Designing a minibinder against a gp53-like tail fiber protein

The target is the putative tail fiber protein gp53-like C-terminal domain-containing protein from Bacteroidales.

Target sequence: MIYFSRKLVAIIVVIFAQSSLGTKADLVNSVNLGQNGYKKFEDGFLIQWGKGTNSSNGNMTVWFNIAFGDTNYSLVTTMETVSNEQAVYGAMPYAKYASYFSVRRRYATATDNGDTAKSFNWIAIGRWK

Starting binder sequence: MIEIIKSEPQEFEGKDYLYVQVLYKNIEYNYLVKNGEVKYAGSDPELEEEAKEVAEKLKKLLS

Modelled complex:
Amino acid sequence: MIYFSRKLVAIIVVIFAQSSLGTKADLVNSVNLGQNGYKKFEDGFLIQWGKGTNSSNGNMTVWFNIAFGDTNYSLVTTMETVSNEQAVYGAMPYAKYASYFSVRRRYATATDNGDTAKSFNWIAIGRWK
Amino acid sequence: MIEIIKSEPQEFEGKDYLYVQVLYKNIEYNYLVKNGEVKYAGSDPELEEEAKEVAEKLKKLLS
């Protein structure tokens, strides 16, 4: 009797905890783990990432695959280069919108600077609702 | 089969569009709509072909 009661209570506690944990763990709304991907949670948390590519120099637009709910998201970018590169490269966001951001791509050396068409990586974290 | 999640005005490059968010097969697709044209507003290269199919479905729904 005492063994059955304690085992039953333990099973119920585990089932209840797993149900609550599983409910929270299953709060993913949608996900795409591709190169330009995202993970969207039911509580409003959204993380997106990608590679920005455009053959034209300088300014470009990156459309989000999932629009953010406002412009308060955090956005970081970095450019790729080669090991013997003398220039510094920057992908500098200059306008943030819920559905896209605008970025200026520039290089600089000790004596020269200009627009670049180099690809860059980005991560955006915020809320979709 | 497609579901419009949200539509709202969107200015882009000096022009006024309707920004339309569509759900299809648990994937969100976004479009700029103007004068019967539907332009993909996303950055996932793996979705470009399906985005064209969904754009045609959206055109039919909006016509």

Every structure here, and every verdict on whether binding rises, falls or holds, is computed rather than measured.

Suppose someone makes the substitution Ser43→Val in a binder loop. Would that be an upgrade? No, it is a predicted downgrade. Ser43 hydrogen-bonds to the target's Asn36, Asn65 and Trp63 backbone, partly through its own backbone. With valine, the binder cannot be placed reliably, which suggests that the hydroxyl matters in this polar spot. The starting design remains the baseline, the best design so far, on which each round builds.

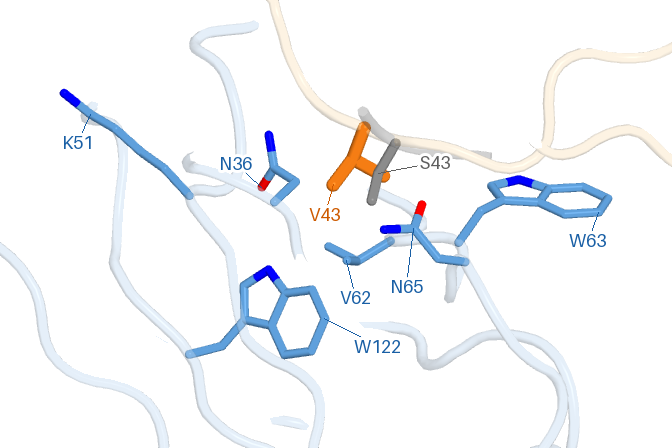
Binder Ser43→Val, with the old side chain in gray, the new one in orange, and target residues including Asn36, Trp63 and Asn65 in blue. The close-ups each come from a single predicted structure, whose polar contacts are dashed; the description keeps to bonds found in a majority of the models.

Is it correct to say that Phe12→Tyr, on the binder's first strand, outperforms the baseline? No, predicted binding is on par. Both rings rest against the target's Thr61, Trp63 and Tyr100. Tyrosine adds a hydrogen bond to Thr61, but perhaps that only replaces one with water. Phe12 stays.

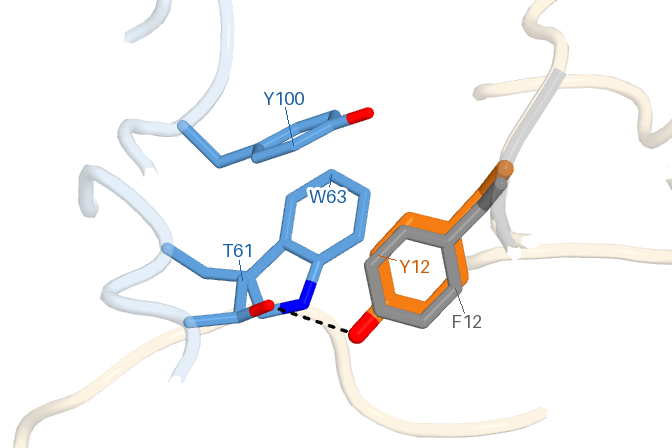
Binder Phe12→Tyr beside target Thr61, Trp63 and Tyr100.

Any binding penalty from Phe12→Gln at the same position? Yes, a penalty is predicted. The ring that lies against the target's Thr61, Trp63 and Tyr100 gives way to a flexible polar amide, and no dependable complex emerges. That largely aromatic patch probably prefers an aromatic partner, and Phe12 is retained.

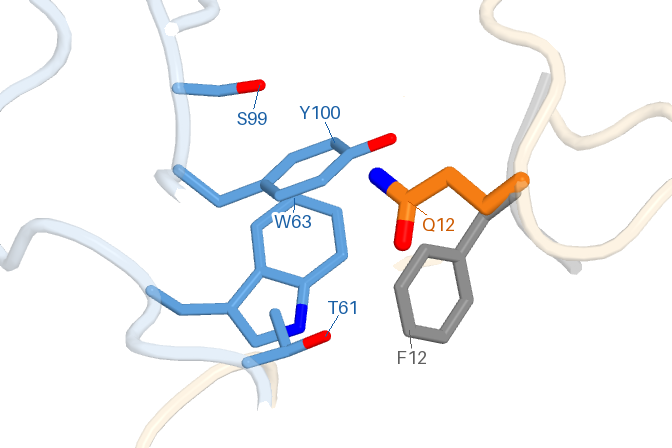
Binder Phe12→Gln, laid onto the baseline pose, with target Thr61, Trp63, Ser99 and Tyr100.

Would you keep or drop Tyr19→Phe, on the binder's second strand? Drop it; predicted binding suffers. Tyr19 sits against the target's Trp63, Ala67 and Ser99. Phenylalanine lacks only the hydroxyl, yet the binder's placement becomes uncertain. No hydrogen bond from that hydroxyl to the target is seen, so the contacts do not explain the loss.

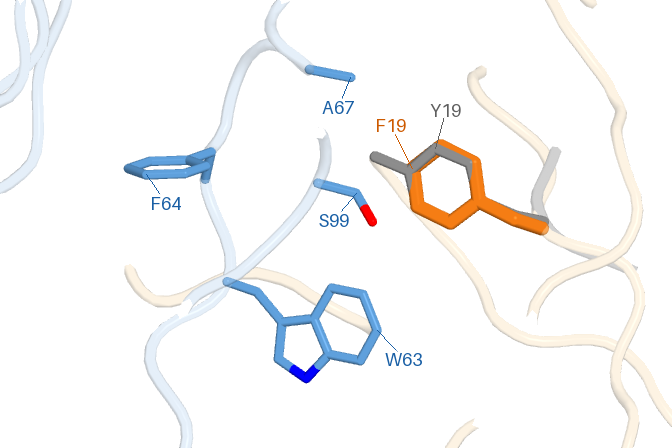
Binder Tyr19→Phe near target Trp63, Phe64, Ala67 and Ser99.

Can a variant with Glu28→Lys and Leu32→Lys, both on the binder's third strand, out-bind the baseline? No, it is predicted to fall short. Glu28 forms a salt bridge with the target's Lys40 and leans on its Ile66, while Leu32 meets the target's Trp63. The variant has no trustworthy pose and is set aside. Charge repulsion at the first site and lost hydrophobic contact at the second are both plausible, but this round cannot separate them.

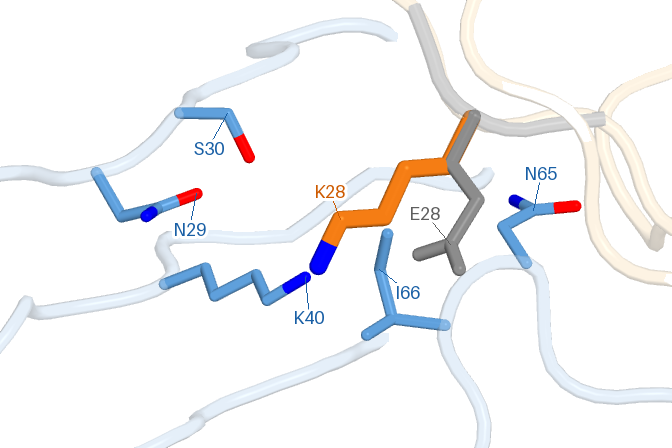
Binder Glu28→Lys, superimposed on the baseline pose, near target Lys40, Asn65 and Ile66.

Suppose we swap in Asp44→Gln, in the loop before the binder's helix. Would that be an upgrade? Yes, a large predicted upgrade, and the new baseline. Asp44 hydrogen-bonds to the target's Asn32 and, through its backbone, to Asn65. Glutamine keeps the Asn32 bond and packs against Asn65 instead. Next door, binder Ser43 trades a hydrogen bond to the target's Asn36 for packing. A longer, neutral amide may suit this asparagine-rich surface better than a short carboxylate, which is costly to pull out of water.

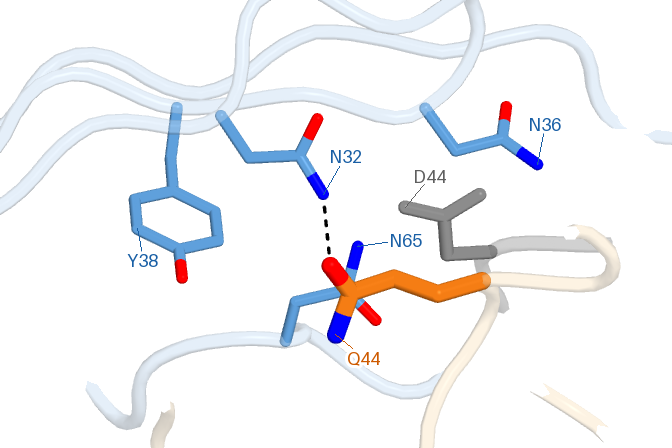
Binder Asp44→Gln among target Asn32, Asn36, Tyr38 and Asn65.

Is it fair to say that a binder with both Glu28→Tyr and Ser43→Thr outperforms this baseline? It is; predicted binding improves, and both are carried forward. Tyr28 replaces the salt bridge to the target's Lys40 with a hydrogen bond and lays its ring against Tyr38 as well as Ile66. Thr43 keeps the bond to the target's Trp63 backbone and touches Val62, giving up serine's contacts with Asn36 and Asn65.

The pose also shifts. Binder Gln21 and Asn30 gain hydrogen bonds to the target backbone at Asn65 and Phe64, respectively, while binder Gln44 lets go of the target's Asn32 and settles against Asn36. Neither substitution can claim the gain alone.

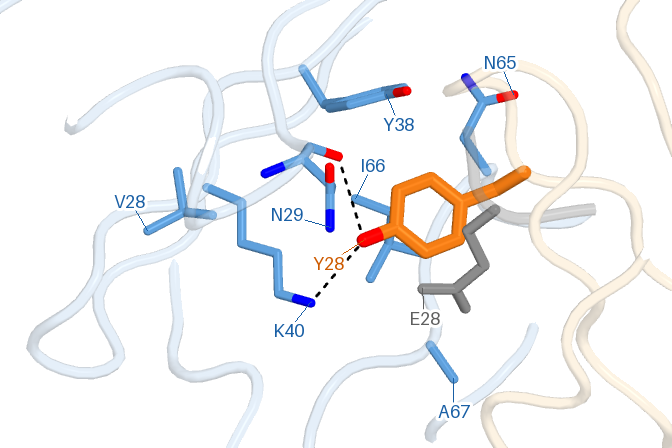
Binder Glu28→Tyr with target residues including Tyr38, Lys40 and Ile66.

Any penalty from Gln10→Arg, on the binder's first strand? Yes, modelled binding weakens, so Gln10 stays. Glutamine hydrogen-bonds to the target's Ser99, whereas arginine only grazes it. Arginine has donors to spare, but its greater length may put them in the wrong place.

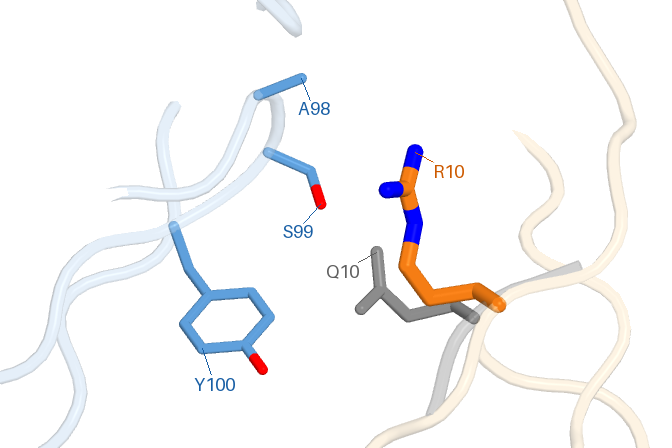
Binder Gln10→Arg beside target Ala98, Ser99 and Tyr100.

Would you keep Gln44→His in the binder's loop, or drop it? Drop it; predicted binding suffers badly. Gln44 now nestles against the target's Asn36 and Asn65 and hydrogen-bonds to its Trp63 backbone. Histidine retains only the Asn36 contact, and binder Glu46 loses its own hydrogen bond to that residue. New contacts from binder Gln10 and Glu11 to the target's Tyr100 do not compensate. The rigid ring probably cannot follow the path of the flexible amide.

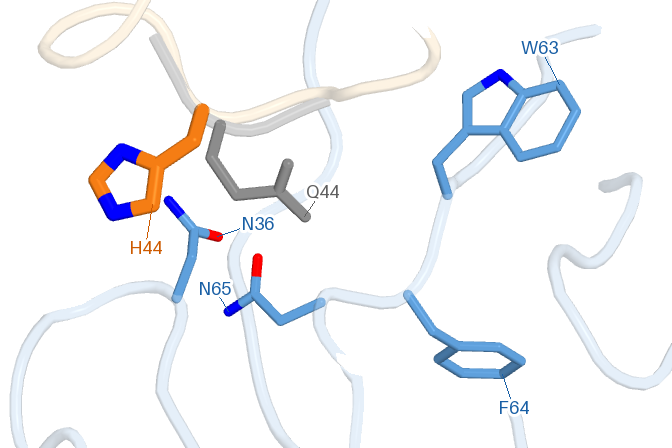
Binder Gln44→His near target Asn36, Trp63, Phe64 and Asn65.

Can the binder beat the baseline with Gln21→Tyr on its second strand and Asn26→Gly in a loop? No, it is computed to fall far short. Gln21 hydrogen-bonds to the backbone of the target's Asn65, while Asn26 merely brushes the target's Asn29 and Tyr38. The variant finds no convincing placement and is discarded. Losing that bond could be responsible, as could a looser loop with glycine.

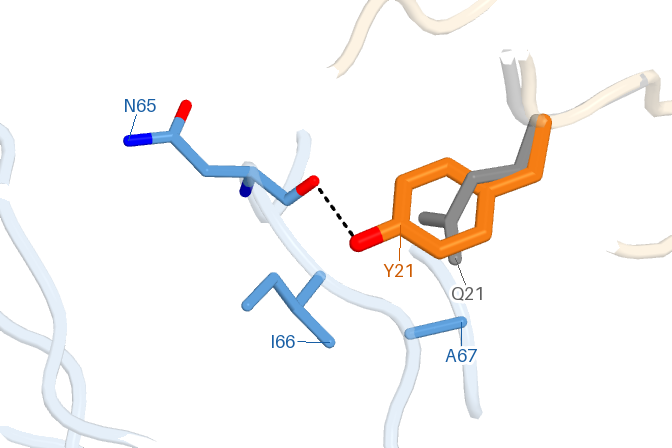
Binder Gln21→Tyr alongside target Asn65, Ile66 and Ala67.

Suppose the binder takes Tyr28→Gln and Gln44→His together. Is that an upgrade? No, a large predicted downgrade, and neither is kept. Gln28 bonds to the target's Asn65 backbone but gives up tyrosine's contacts with Tyr38, Lys40 and Ile66. His44 touches the target's Asn36 and hydrogen-bonds to it and to Asn65, but lacks the bond to the Trp63 backbone. In the shifted pose, binder Tyr19 leaves target Ala67, and binder Gln21 loses its bond to target Asn65. Since His44 alone is already costly, the share due to Gln28 is unclear.

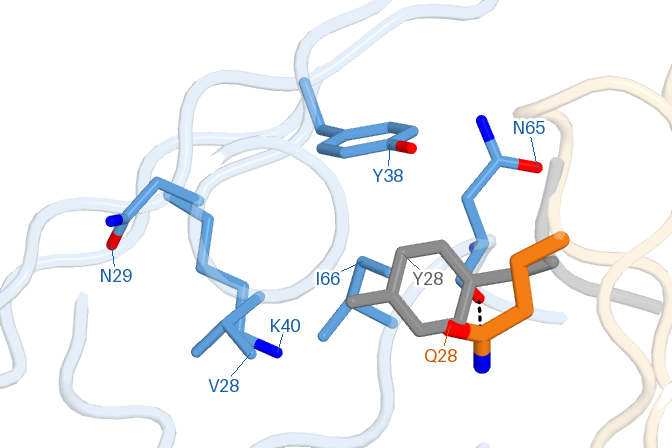
Binder Tyr28→Gln near target Tyr38, Lys40, Asn65 and Ile66.

Is it correct that Thr43→Tyr with Gln44→Ile, side by side in the binder's loop, outperforms the baseline? No, the pair is predicted to underperform by a wide margin. Both original residues hydrogen-bond to the backbone of the target's Trp63, and without them the complex cannot be modelled with confidence. A bulky ring and a branched hydrocarbon seem ill-suited to this close polar approach, though their effects are not separated. The loop stays as it is.

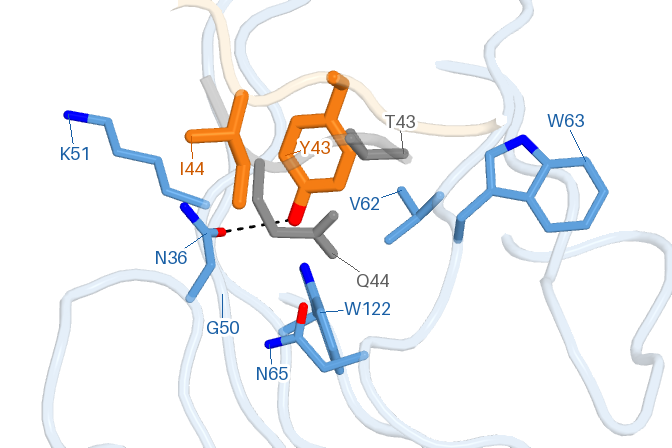
Binder Thr43→Tyr and Gln44→Ile with target residues including Asn36, Val62, Trp63 and Asn65.

Any cost to Phe12→Glu, back on the binder's first strand? Yes, a heavy predicted penalty, so it is rejected. Where phenylalanine covers the target's Thr61, Trp63 and Tyr100, glutamate hardly reaches the first two and loses the third. As with glutamine, a polar side chain appears to be a poor stand-in for the ring, and a charge is harder still to bury.

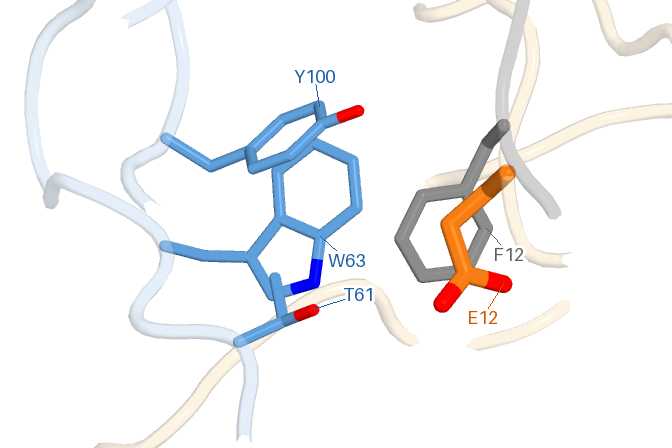
Binder Phe12→Glu beside target Thr61, Trp63 and Tyr100.

Would you keep or drop Tyr40→Arg, on the binder's fourth strand? Keep it; predicted binding improves, and this becomes the baseline. Neither the tyrosine nor the arginine touches the target consistently, so the contacts do not account for the gain. An effect on the binder's fold or overall charge is possible, but that is conjecture.

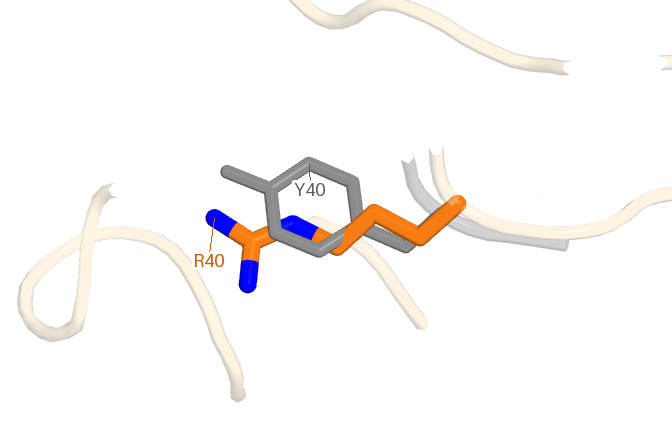
Binder Tyr40→Arg, with no target residue near enough to be drawn.

Can Tyr28→Ile, on the binder's third strand, out-bind the new baseline? No, it falls far short in the prediction, and Tyr28 stays. Isoleucine meets the target's Asn29 in place of Tyr38, Lys40 and Ile66. The pose moves, separating binder Tyr19 from target Ala67, and binder Gln44 from target Asn65 and the Trp63 backbone. Hydrophobicity alone seems insufficient here, where tyrosine offers both a broad face and a polar tip.

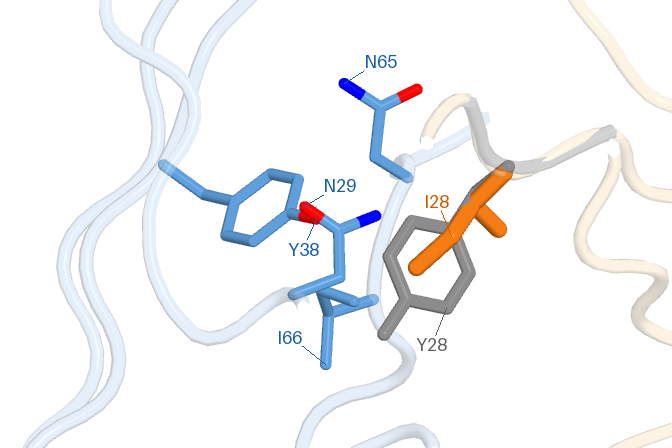
Binder Tyr28→Ile, with the old binder laid onto the new pose, near target Asn29, Tyr38, Asn65 and Ile66.

Suppose someone puts Tyr19→Ser into the binder. Would that be an upgrade? No, a steep downgrade is predicted, and the baseline holds. Serine is too short to span the target's Trp63, Ala67 and Ser99 as tyrosine does, and the pose is left in doubt. Taken with the phenylalanine round, this suggests that neither a ring nor a hydroxyl is enough by itself.

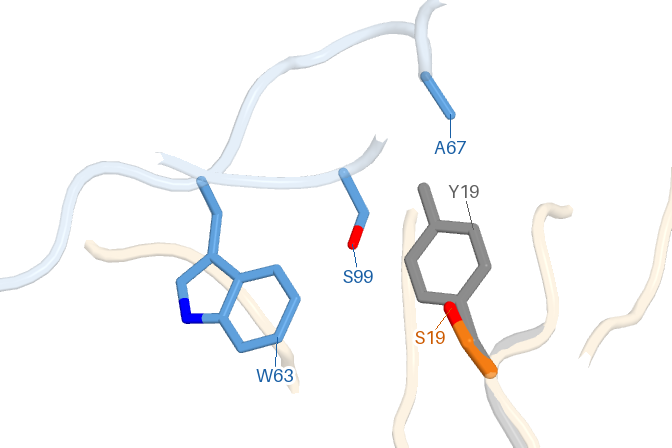
Binder Tyr19→Ser, overlaid on the baseline pose, with target Trp63, Ala67 and Ser99.

Can we say that Phe12→Val on the binder's first strand, joined by Ala41→Ile in a loop, outperforms the baseline? We cannot; it is expected to bind far more weakly and is dropped. Both original residues lie against the target's Trp63, with Phe12 also reaching its Thr61 and Tyr100. The variant yields no reliable arrangement. Valine may leave a gap, or isoleucine may crowd the tryptophan, or both.

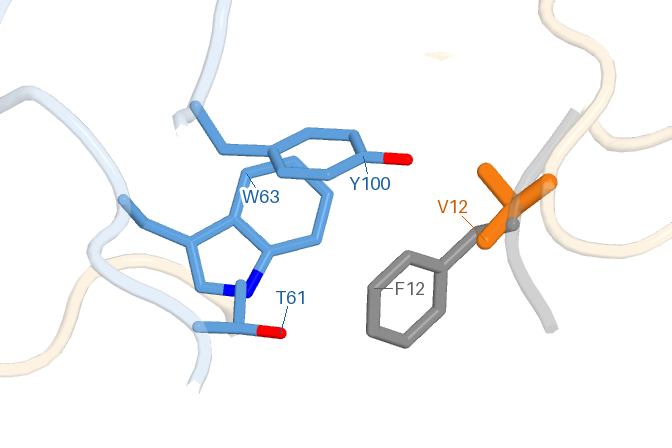
Binder Phe12→Val, laid onto the baseline pose, with target Thr61, Trp63 and Tyr100.

Any penalty from Thr43→Val in the binder's loop? Yes, a large one is predicted, so Thr43 remains. Valine has nearly the same shape, with a methyl in place of the hydroxyl, but it loses the bond to the target's Trp63 backbone and makes no lasting contact. Binder Gln44 gains a hydrogen bond to target Asn65, yet loses its own bond to Trp63 and its packing against Asn36 and Asn65. Like Ser43→Val, this points to the value of a short side chain with a hydroxyl.

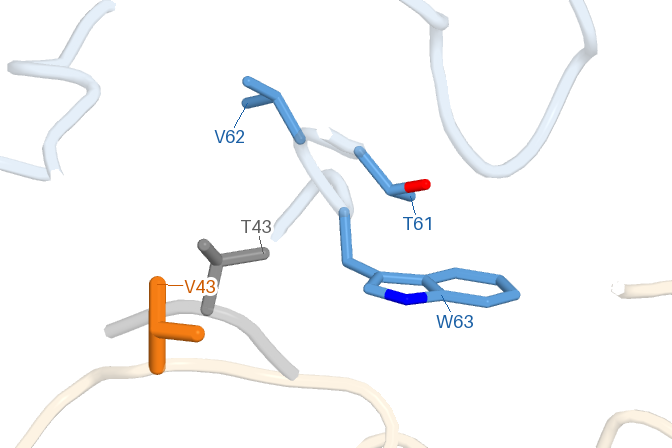
Binder Thr43→Val beside target Thr61, Val62 and Trp63.

Would you keep Lys6→Asn, on the binder's first strand, or drop it? Drop it; computed binding suffers greatly. Lys6 only skims the target's Ala67 and Phe68. Asparagine has no persistent contact, and the pose shifts. So slight a contact does not explain so large a loss.

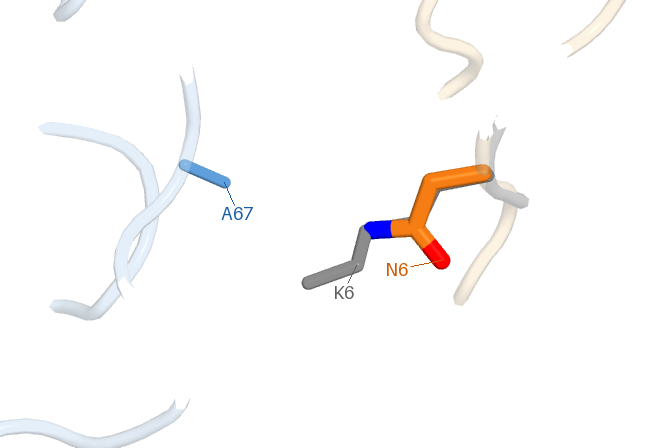
Binder Lys6→Asn, with the old binder laid onto the new pose, near target Ala67.

The best design overall carries Glu28→Tyr, Tyr40→Arg, Ser43→Thr and Asp44→Gln. It is predicted to bind far better than the starting design, and its interface is modelled with confidence.

Final binder sequence: MIEIIKSEPQEFEGKDYLYVQVLYKNIYYNYLVKNGEVKRAGTQPELEEEAKEVAEKLKKLLS

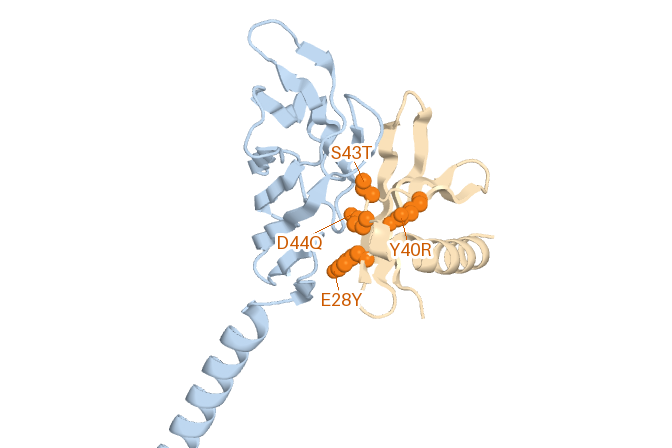
The whole final complex, with the target in pale blue, the binder in pale orange, and side chains that differ from the start as orange spheres.

What, then, does this target want from a binder? The predictions favor covering its Trp63 and the neighboring surface with aromatic and nonpolar side chains: phenylalanine or tyrosine at binder position 12 and tyrosine at 19, flanked by Leu32 and Ala41, neither of which is tested alone. At binder position 28 they favor tyrosine, which lies against the target's Tyr38 and Ile66 while bonding to its Lys40.

They also favor neutral polar groups that reach the target's backbone from Trp63 to Asn65. On the binder, that means a small hydroxyl-bearing residue at 43 and glutamine at 44, supported by Gln21 and Asn30. Binder Gln10 and Glu46 add hydrogen bonds to the target's Ser99 and Asn36, respectively. Binder Lys6 and Arg40 are preferred too, for reasons the contacts leave open.

The predictions argue against replacing the binder's ring at 12 with a flexible polar or charged chain, trimming Tyr19, or placing arginine at 10, isoleucine at 28, valine at 43 or histidine at 44. Even a substitution that preserves shape can carry a large predicted cost here when it removes a well-placed hydroxyl.